# A minibinder against a clostridial DUF3775 domain-containing protein

The binder covered a mostly helical surface of a DUF3775 domain-containing protein from Clostridia, where hydrophobic side chains lay alongside charged and polar ones. Its second and third helices made the contacts. All structures and binding effects here were computed, not measured.

Target sequence: MFEEKDYILRMIHEIVRTLLKLIFNVDIDKEDVAIDQENAELYKRLTMMIDDGDINDAENILTDHLDVRNMKKFQLALMFYDYLNKKDTEFLCEHDFSREEVSDGLKYVVDLYGYGAINDVFLEDLK

Starting binder: NEIKRLVKEIKSLAKYLPKEQQDNAKELLKLIQERKDRGDDEKELIILLKFIIATIKEIIKRRN

Co-folded model of the target and the binder:
């Protein structure tokens, strides 16, 4: 009934959890998520920007740092979109963003790093 | 049933993973079982199982 509005939110979280757990041996739901020091500093900067409402700028900085040869940047991106996904829809909309754009950003990164088969499963269910 | 079939496929595919990743796959399956036990929507559980399968297949592909 009301779960339809939250479906995309739940699926985004589940994709991130699956990828982080299987690829990086990281449990996103635990308090101490392991990440290398360089990316921890960038993650802190980006999440502070999100909290301040600078969501589009934060995403642009993340995208500028992506490197398909550096799997640690994939981990950073997954954590970024999971953090962004925790913001309610009202907060996203107030700052020129949307739940759909969170989904689109995640799909882009997942496909960029070669895991695009997961996007096919996700897309089938959005319809 | 479909959930049981997908779980068996995941266990079969996981044999090609290093032990740590096999354990991670088992942990994800445990979480799915917990959600099934509390009555979560089976359609969503099937989707989550398919996410796991797709991820494991890509991991195995890259190792070859």
């Amino acid at each position: 009934m009301f779960e339809e509005k939250d479906y995309i939110l739940r699926m985004i979280h589940e994709i991130v959890r699956t990828l982080l757990k299987l690829i990086f041996n990281v449990d996103i739901d635990k308090e101490d998520v392991a990440i290398d020091q360089e990316n921890a500093e960038l993650y802190k900067r980006l999440t502070m920007m999100i909290d301040d409402g600078d969501i589009n700028d934060a995403e642009n900085i993340l995208t500028d740092h992506l490197d398909v040869r550096n799997m640690k940047k994939f981990q950073l991106a997954l954590m970024f979109y999971d953090y962004l996904n925790k913001k309610d829809t009202e907060f996203l909309c107030e700052h020129d963003f949307s739940r759909e754009e969170v989904s689109d950003g995640l799909k882009y990164v997942v496909d960029l790093y070669g895991y695009g088969a997961i996007n096919d499963v996700f897309l089938e269910d959005l319809k | 049933n479909e959930i049981k079939r997908l779980v068996k496929e995941i266990k079969s595919l996981a044999k090609y993973l290093p032990k740590e990743q096999q354990d991670n796959a088992k942990e994800l399956l445990k979480l799915i079982q917990e959600r099934k036990d509390r009555g979560d929507d089976e359609k969503e559980l099937i989707i989550l199982l398919k996410f796991i399968i797709a991820t494991i297949k890509e991991i195995i592909k890259r190792r070859n």

## Trial 1: L48N, I52S, I59Y

The L48N, I52S and I59Y changes seemed to hurt predicted binding badly. On helix 3, N48 traded packing against target M11 and E14 for hydrogen bonds to E14 and T18, while S52 remained marginal. Y59 lost isoleucine's hold on target L22 and I23. The new polar bonds probably could not repay the lost hydrophobic contact.

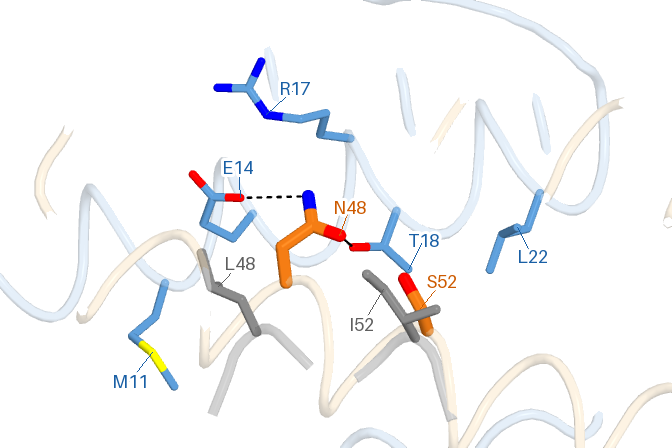
L48N and I52S near target M11, E14, T18 and L22, with old side chains gray, new ones orange and target residues blue. Here and below, any dashes link polar atoms that lie close in one sampled model; some don't hold up in repeat predictions, and the text doesn't count them.

## Trial 2: E44D, R62K

With E44D and R62K, engagement was predicted to be greatly impaired relative to the start. The shorter D44 kept the salt bridge to target R10 but stopped packing against Y7 and M11. K62 stayed against target Y115 but lost the hydrogen bond to the Y113 backbone. Reduced reach may have mattered.

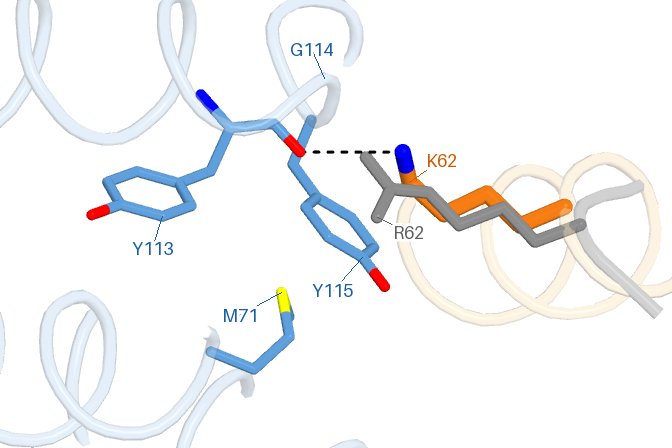
R62K beside target M71, Y113, G114 and Y115.

## Trial 3: K43R, E58P

The computed verdict on K43R and E58P was improved binding. Lysine had only grazed target D125, whereas the longer R43 formed a salt bridge with it, a plausible source of the gain. P58 kept contact with target Y115 but left G114, and binder T55 reached target L19. Both changes were carried forward.

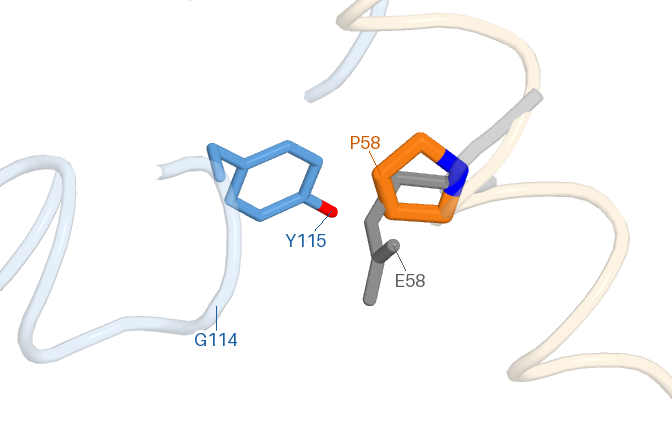
E58P beside target G114 and Y115.

## Trial 4: L28Q, E44L

The L28Q, E44L variant showed poorer modelled binding than the best design so far. On helix 2, Q28 gained a hydrogen bond to target R17 but gave up packing against T18 and L22. L44 lost the salt bridge to target R10 and close contact with F2 and M11. Either swap in polarity could have been responsible.

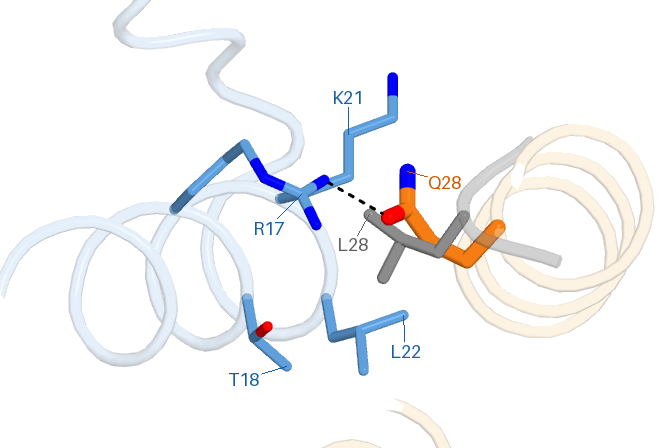
L28Q among target R17, T18, K21 and L22.

## Trial 5: R35L, R62L

The predicted affinity with R35L and R62L trailed that of the best design so far. R35 had paired with target E14 while sitting near the like-charged R17, and R62 had only brushed target M71 and Y115. Neither leucine found a lasting partner, and binder N24 lost its hydrogen bond to target N25. Which loss mattered was unclear.

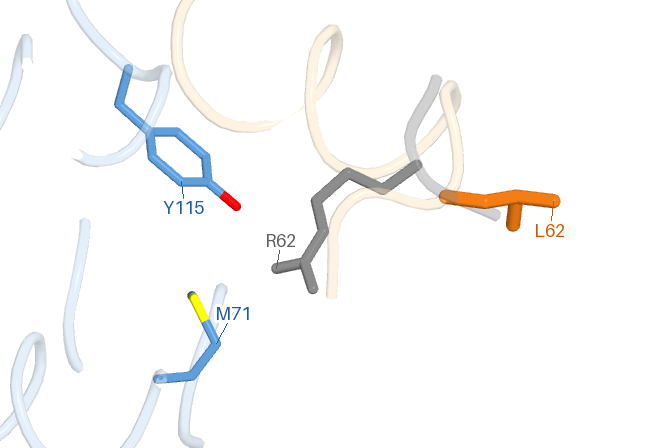
R62L near target M71 and Y115.

## Trial 6: F51M, R62L

The F51M and R62L changes appeared to weaken computed binding. F51 had spanned target M11, E14, I15, I118 and V121, of which methionine kept only I15 and I118. Position 62 stayed peripheral, and binder R43 lost its bridge to target D125. Flexible methionine may have filled this hydrophobic patch less well.

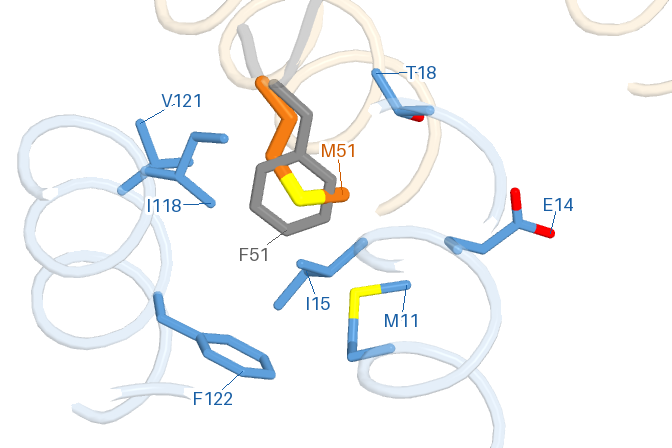
F51M among target M11, E14, I15, I118 and V121.

## Trial 7: T55L, I59D

Once the binder took on T55L and I59D, its expected engagement fell sharply. L55 gained target T18 and I118 but lost I23. D59 abandoned isoleucine's contacts with target L22, I23 and Y115, probably because a charged carboxylate is costly to bury against nonpolar side chains.

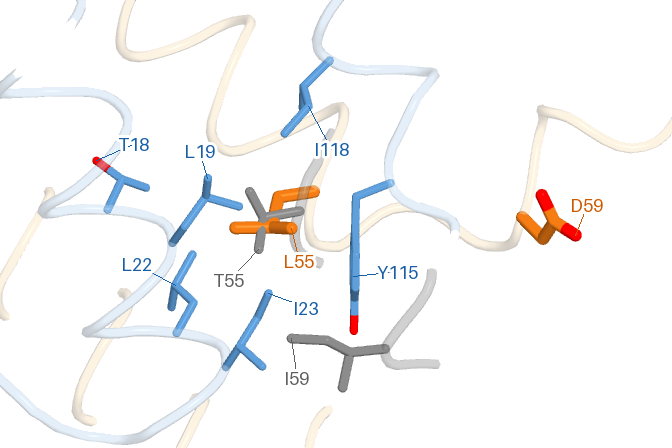
T55L and I59D near target T18, L22, I23, Y115 and I118.

## Trial 8: E20L, E44Q, T55I

For E20L, E44Q and T55I, the prediction was reduced binding. L20 could not keep the hydrogen bond to target N25, and neutral Q44 lost both the bridge to target R10 and the packing against F2 and M11. I55 added target T18 and I118, so broader contact there did not ensure a better design.

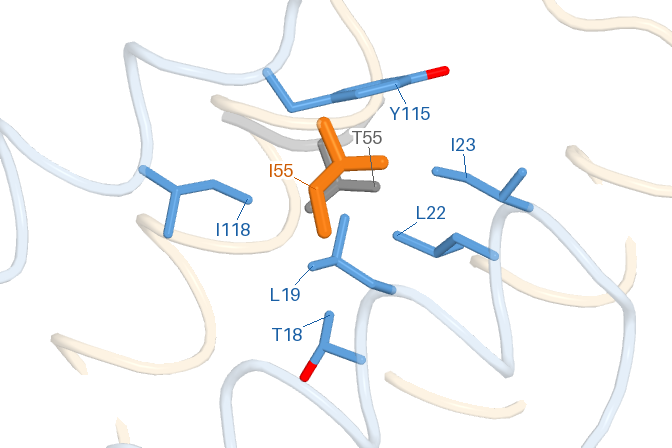
T55I among target T18, L19, L22, I23, Y115 and I118.

## Trial 9: Q21I, T55N

The Q21I, T55N variant showed far poorer predicted binding. I21 replaced a hydrogen bond to the target L22 backbone with simple packing, and binder E20 and N24 lost their bonds to target N25. N55 kept target L19 and Y115 but released L22 and I23. Its amide was perhaps too polar for that patch.

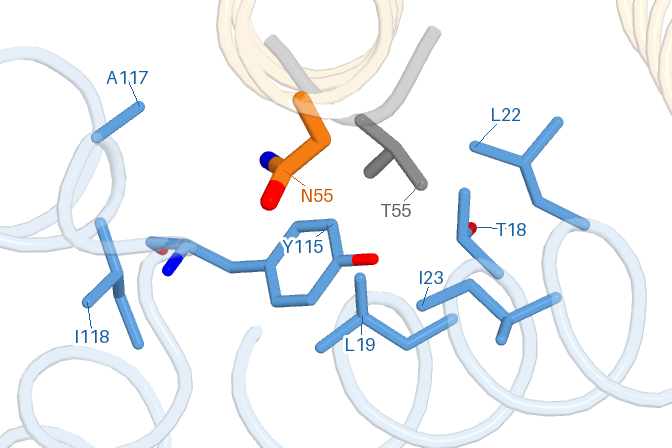
T55N among target L19, L22, I23 and Y115.

## Trial 10: E20R, L31H, F51I

The modelled affinity with E20R, L31H and F51I roughly equalled that of the best design so far. R20 lost the hydrogen bond to target N25, while H31 gained one to target R17, which leucine had hardly reached. I51 kept target I15, I118 and V121, exchanging M11 and E14 for T18. Gains and losses may have cancelled, and nothing was kept.

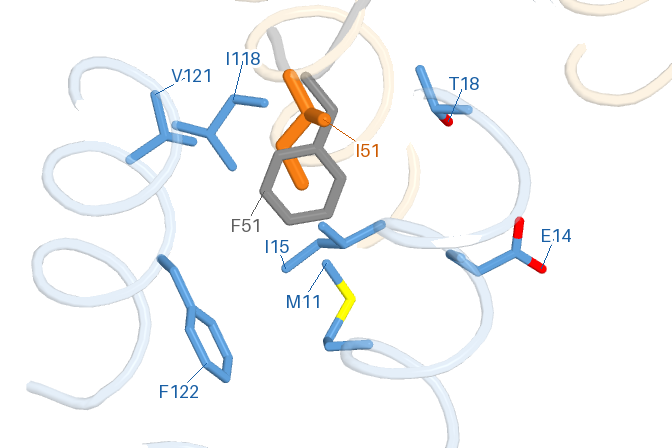
F51I among target M11, I15, T18, I118 and V121.

## Trial 11: E20Q, R35M

The E20Q and R35M changes seemed to do little to predicted binding and were set aside. Q20 preserved the hydrogen bond to target N25. M35 gave up the attraction to target E14 but also escaped the repulsion from R17, possibly an even trade.

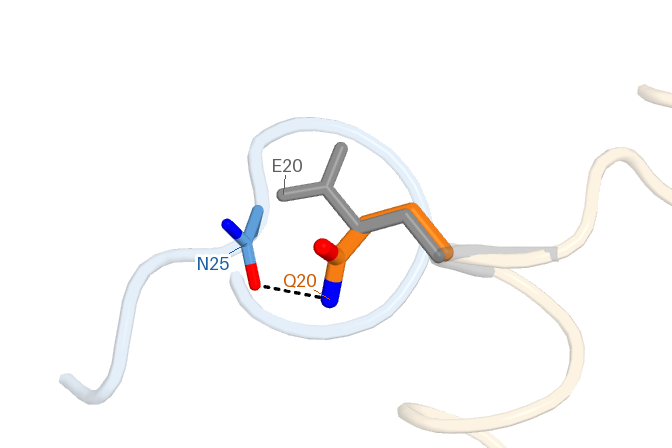
E20Q beside target N25.

## Trial 12: E20Q, R35K, I59L

With E20Q, R35K and I59L, engagement was predicted to be enhanced. Q20 still bonded to target N25, and K35 still bridged to target E14 near R17. L59 held target L22 and I23 but left Y115, and binder R43 lost its bridge to target D125. These contacts did not explain the gain. All three changes were carried forward.

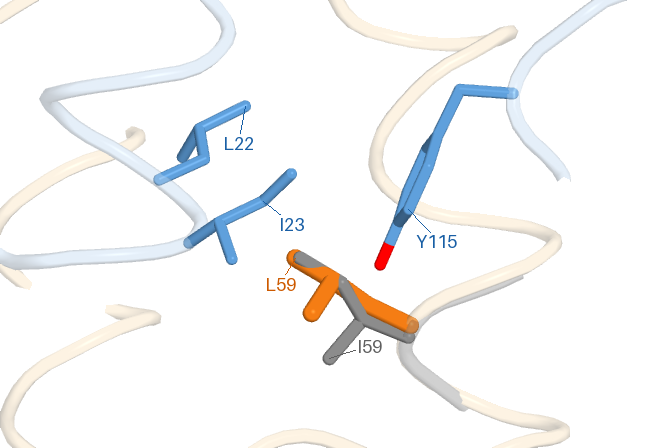
I59L beside target L22, I23 and Y115.

## Trial 13: A54L, R62D

The computed verdict on A54L and R62D was essentially unchanged binding, and neither was kept. The larger L54 met the same target residues as alanine, A117 and I118. In the best design so far, R62 lay against target M71 and Y115 and bonded to the Y113 backbone. D62 did none of this, suggesting that those contacts were dispensable or compensated.

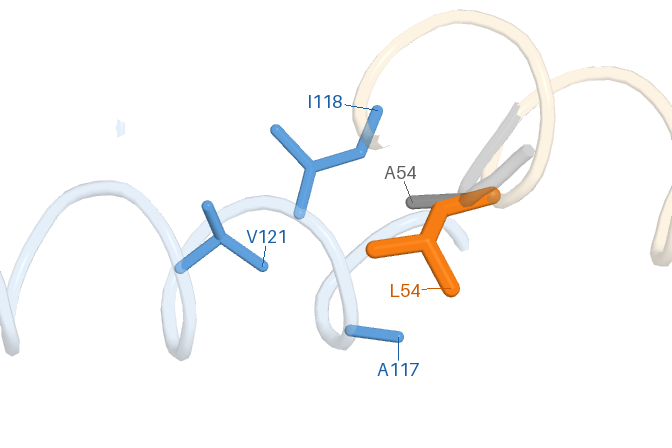
A54L near target A117, I118 and V121.

## Trial 14: I47L, L48I

The I47L, L48I variant showed better predicted binding. L47 retained target Y7 and D125 and added M11, V121 and F122, while I48 kept target M11 and E14. Binder R43 regained its bridge to target D125 and bonded to Y7. Leucine branches farther from the backbone than isoleucine, which may have improved the fit at 47. Both changes were carried forward.

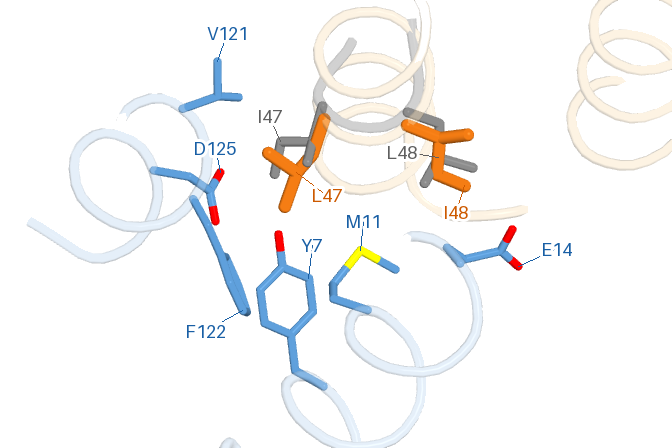
I47L and L48I among target Y7, M11, E14, V121, F122 and D125.

## Trial 15: K4E, I10V

The expected affinity with K4E and I10V about matched that of the best design so far. Both positions lay on helix 1, without lasting target contact before or after, which likely explained the tolerance. Neither change was kept.

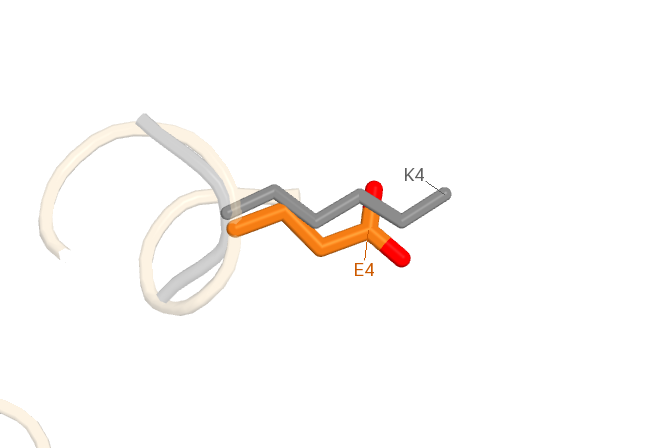
K4E, with no target residue close enough to be drawn.

## Trial 16: K35H, F51M

The K35H and F51M changes seemed to hurt modelled binding severely. H35 lost the salt bridge to target E14, and M51 exchanged target F122 for E14. Binder R43 also let go of target Y7, as did binder E44 of target M11, so the damage may have been spread across the interface.

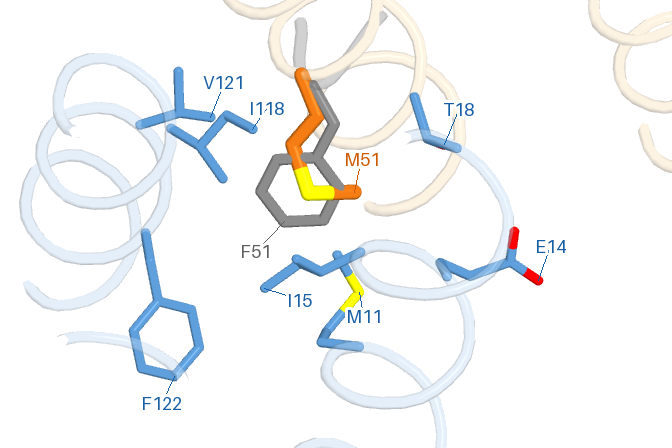
F51M among target M11, E14, I15, I118, V121 and F122.

## The design with E20Q, R35K, K43R, I47L, L48I, E58P and I59L

The overall best design came from trial 14. It was predicted to bind far better than the start, with a confidently modelled interface.

Final binder: NEIKRLVKEIKSLAKYLPKQQQDNAKELLKLIQEKKDRGDDERELILILKFIIATIKPLIKRRN

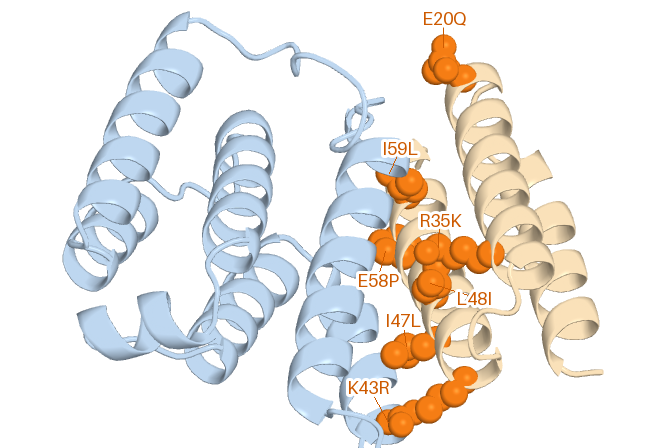
The final complex, with the target pale blue, the binder pale orange and side chains that differ from the start as orange spheres.

## What this target wants from a binder

The predictions favored a hydrophobic face on helix 3, although changes always came in groups, leaving each position's role an inference. Binder L47, I48 and F51 covered the target around M11, I15, I118, V121 and F122. Binder T55 and L59, with L28 from helix 2, covered the patch around target L22 and I23.

The favored polar contacts were arginine at binder position 43 for target D125, glutamate at 44 for target R10, and hydrogen-bonding side chains at 20, 21 and 24 for target N25 and the nearby backbone. Lysine at 35 suited target E14, though that bridge did not appear essential. Binder positions 4, 10, 54 and 62 each tolerated a change.

The predictions argued against polar replacements at binder positions 28, 48 and 52, tyrosine or aspartate at 59, and shortening or neutralizing E44. Every replacement of T55 came in a poorer design. So did methionine at 51, whereas isoleucine was tolerated there in one combination.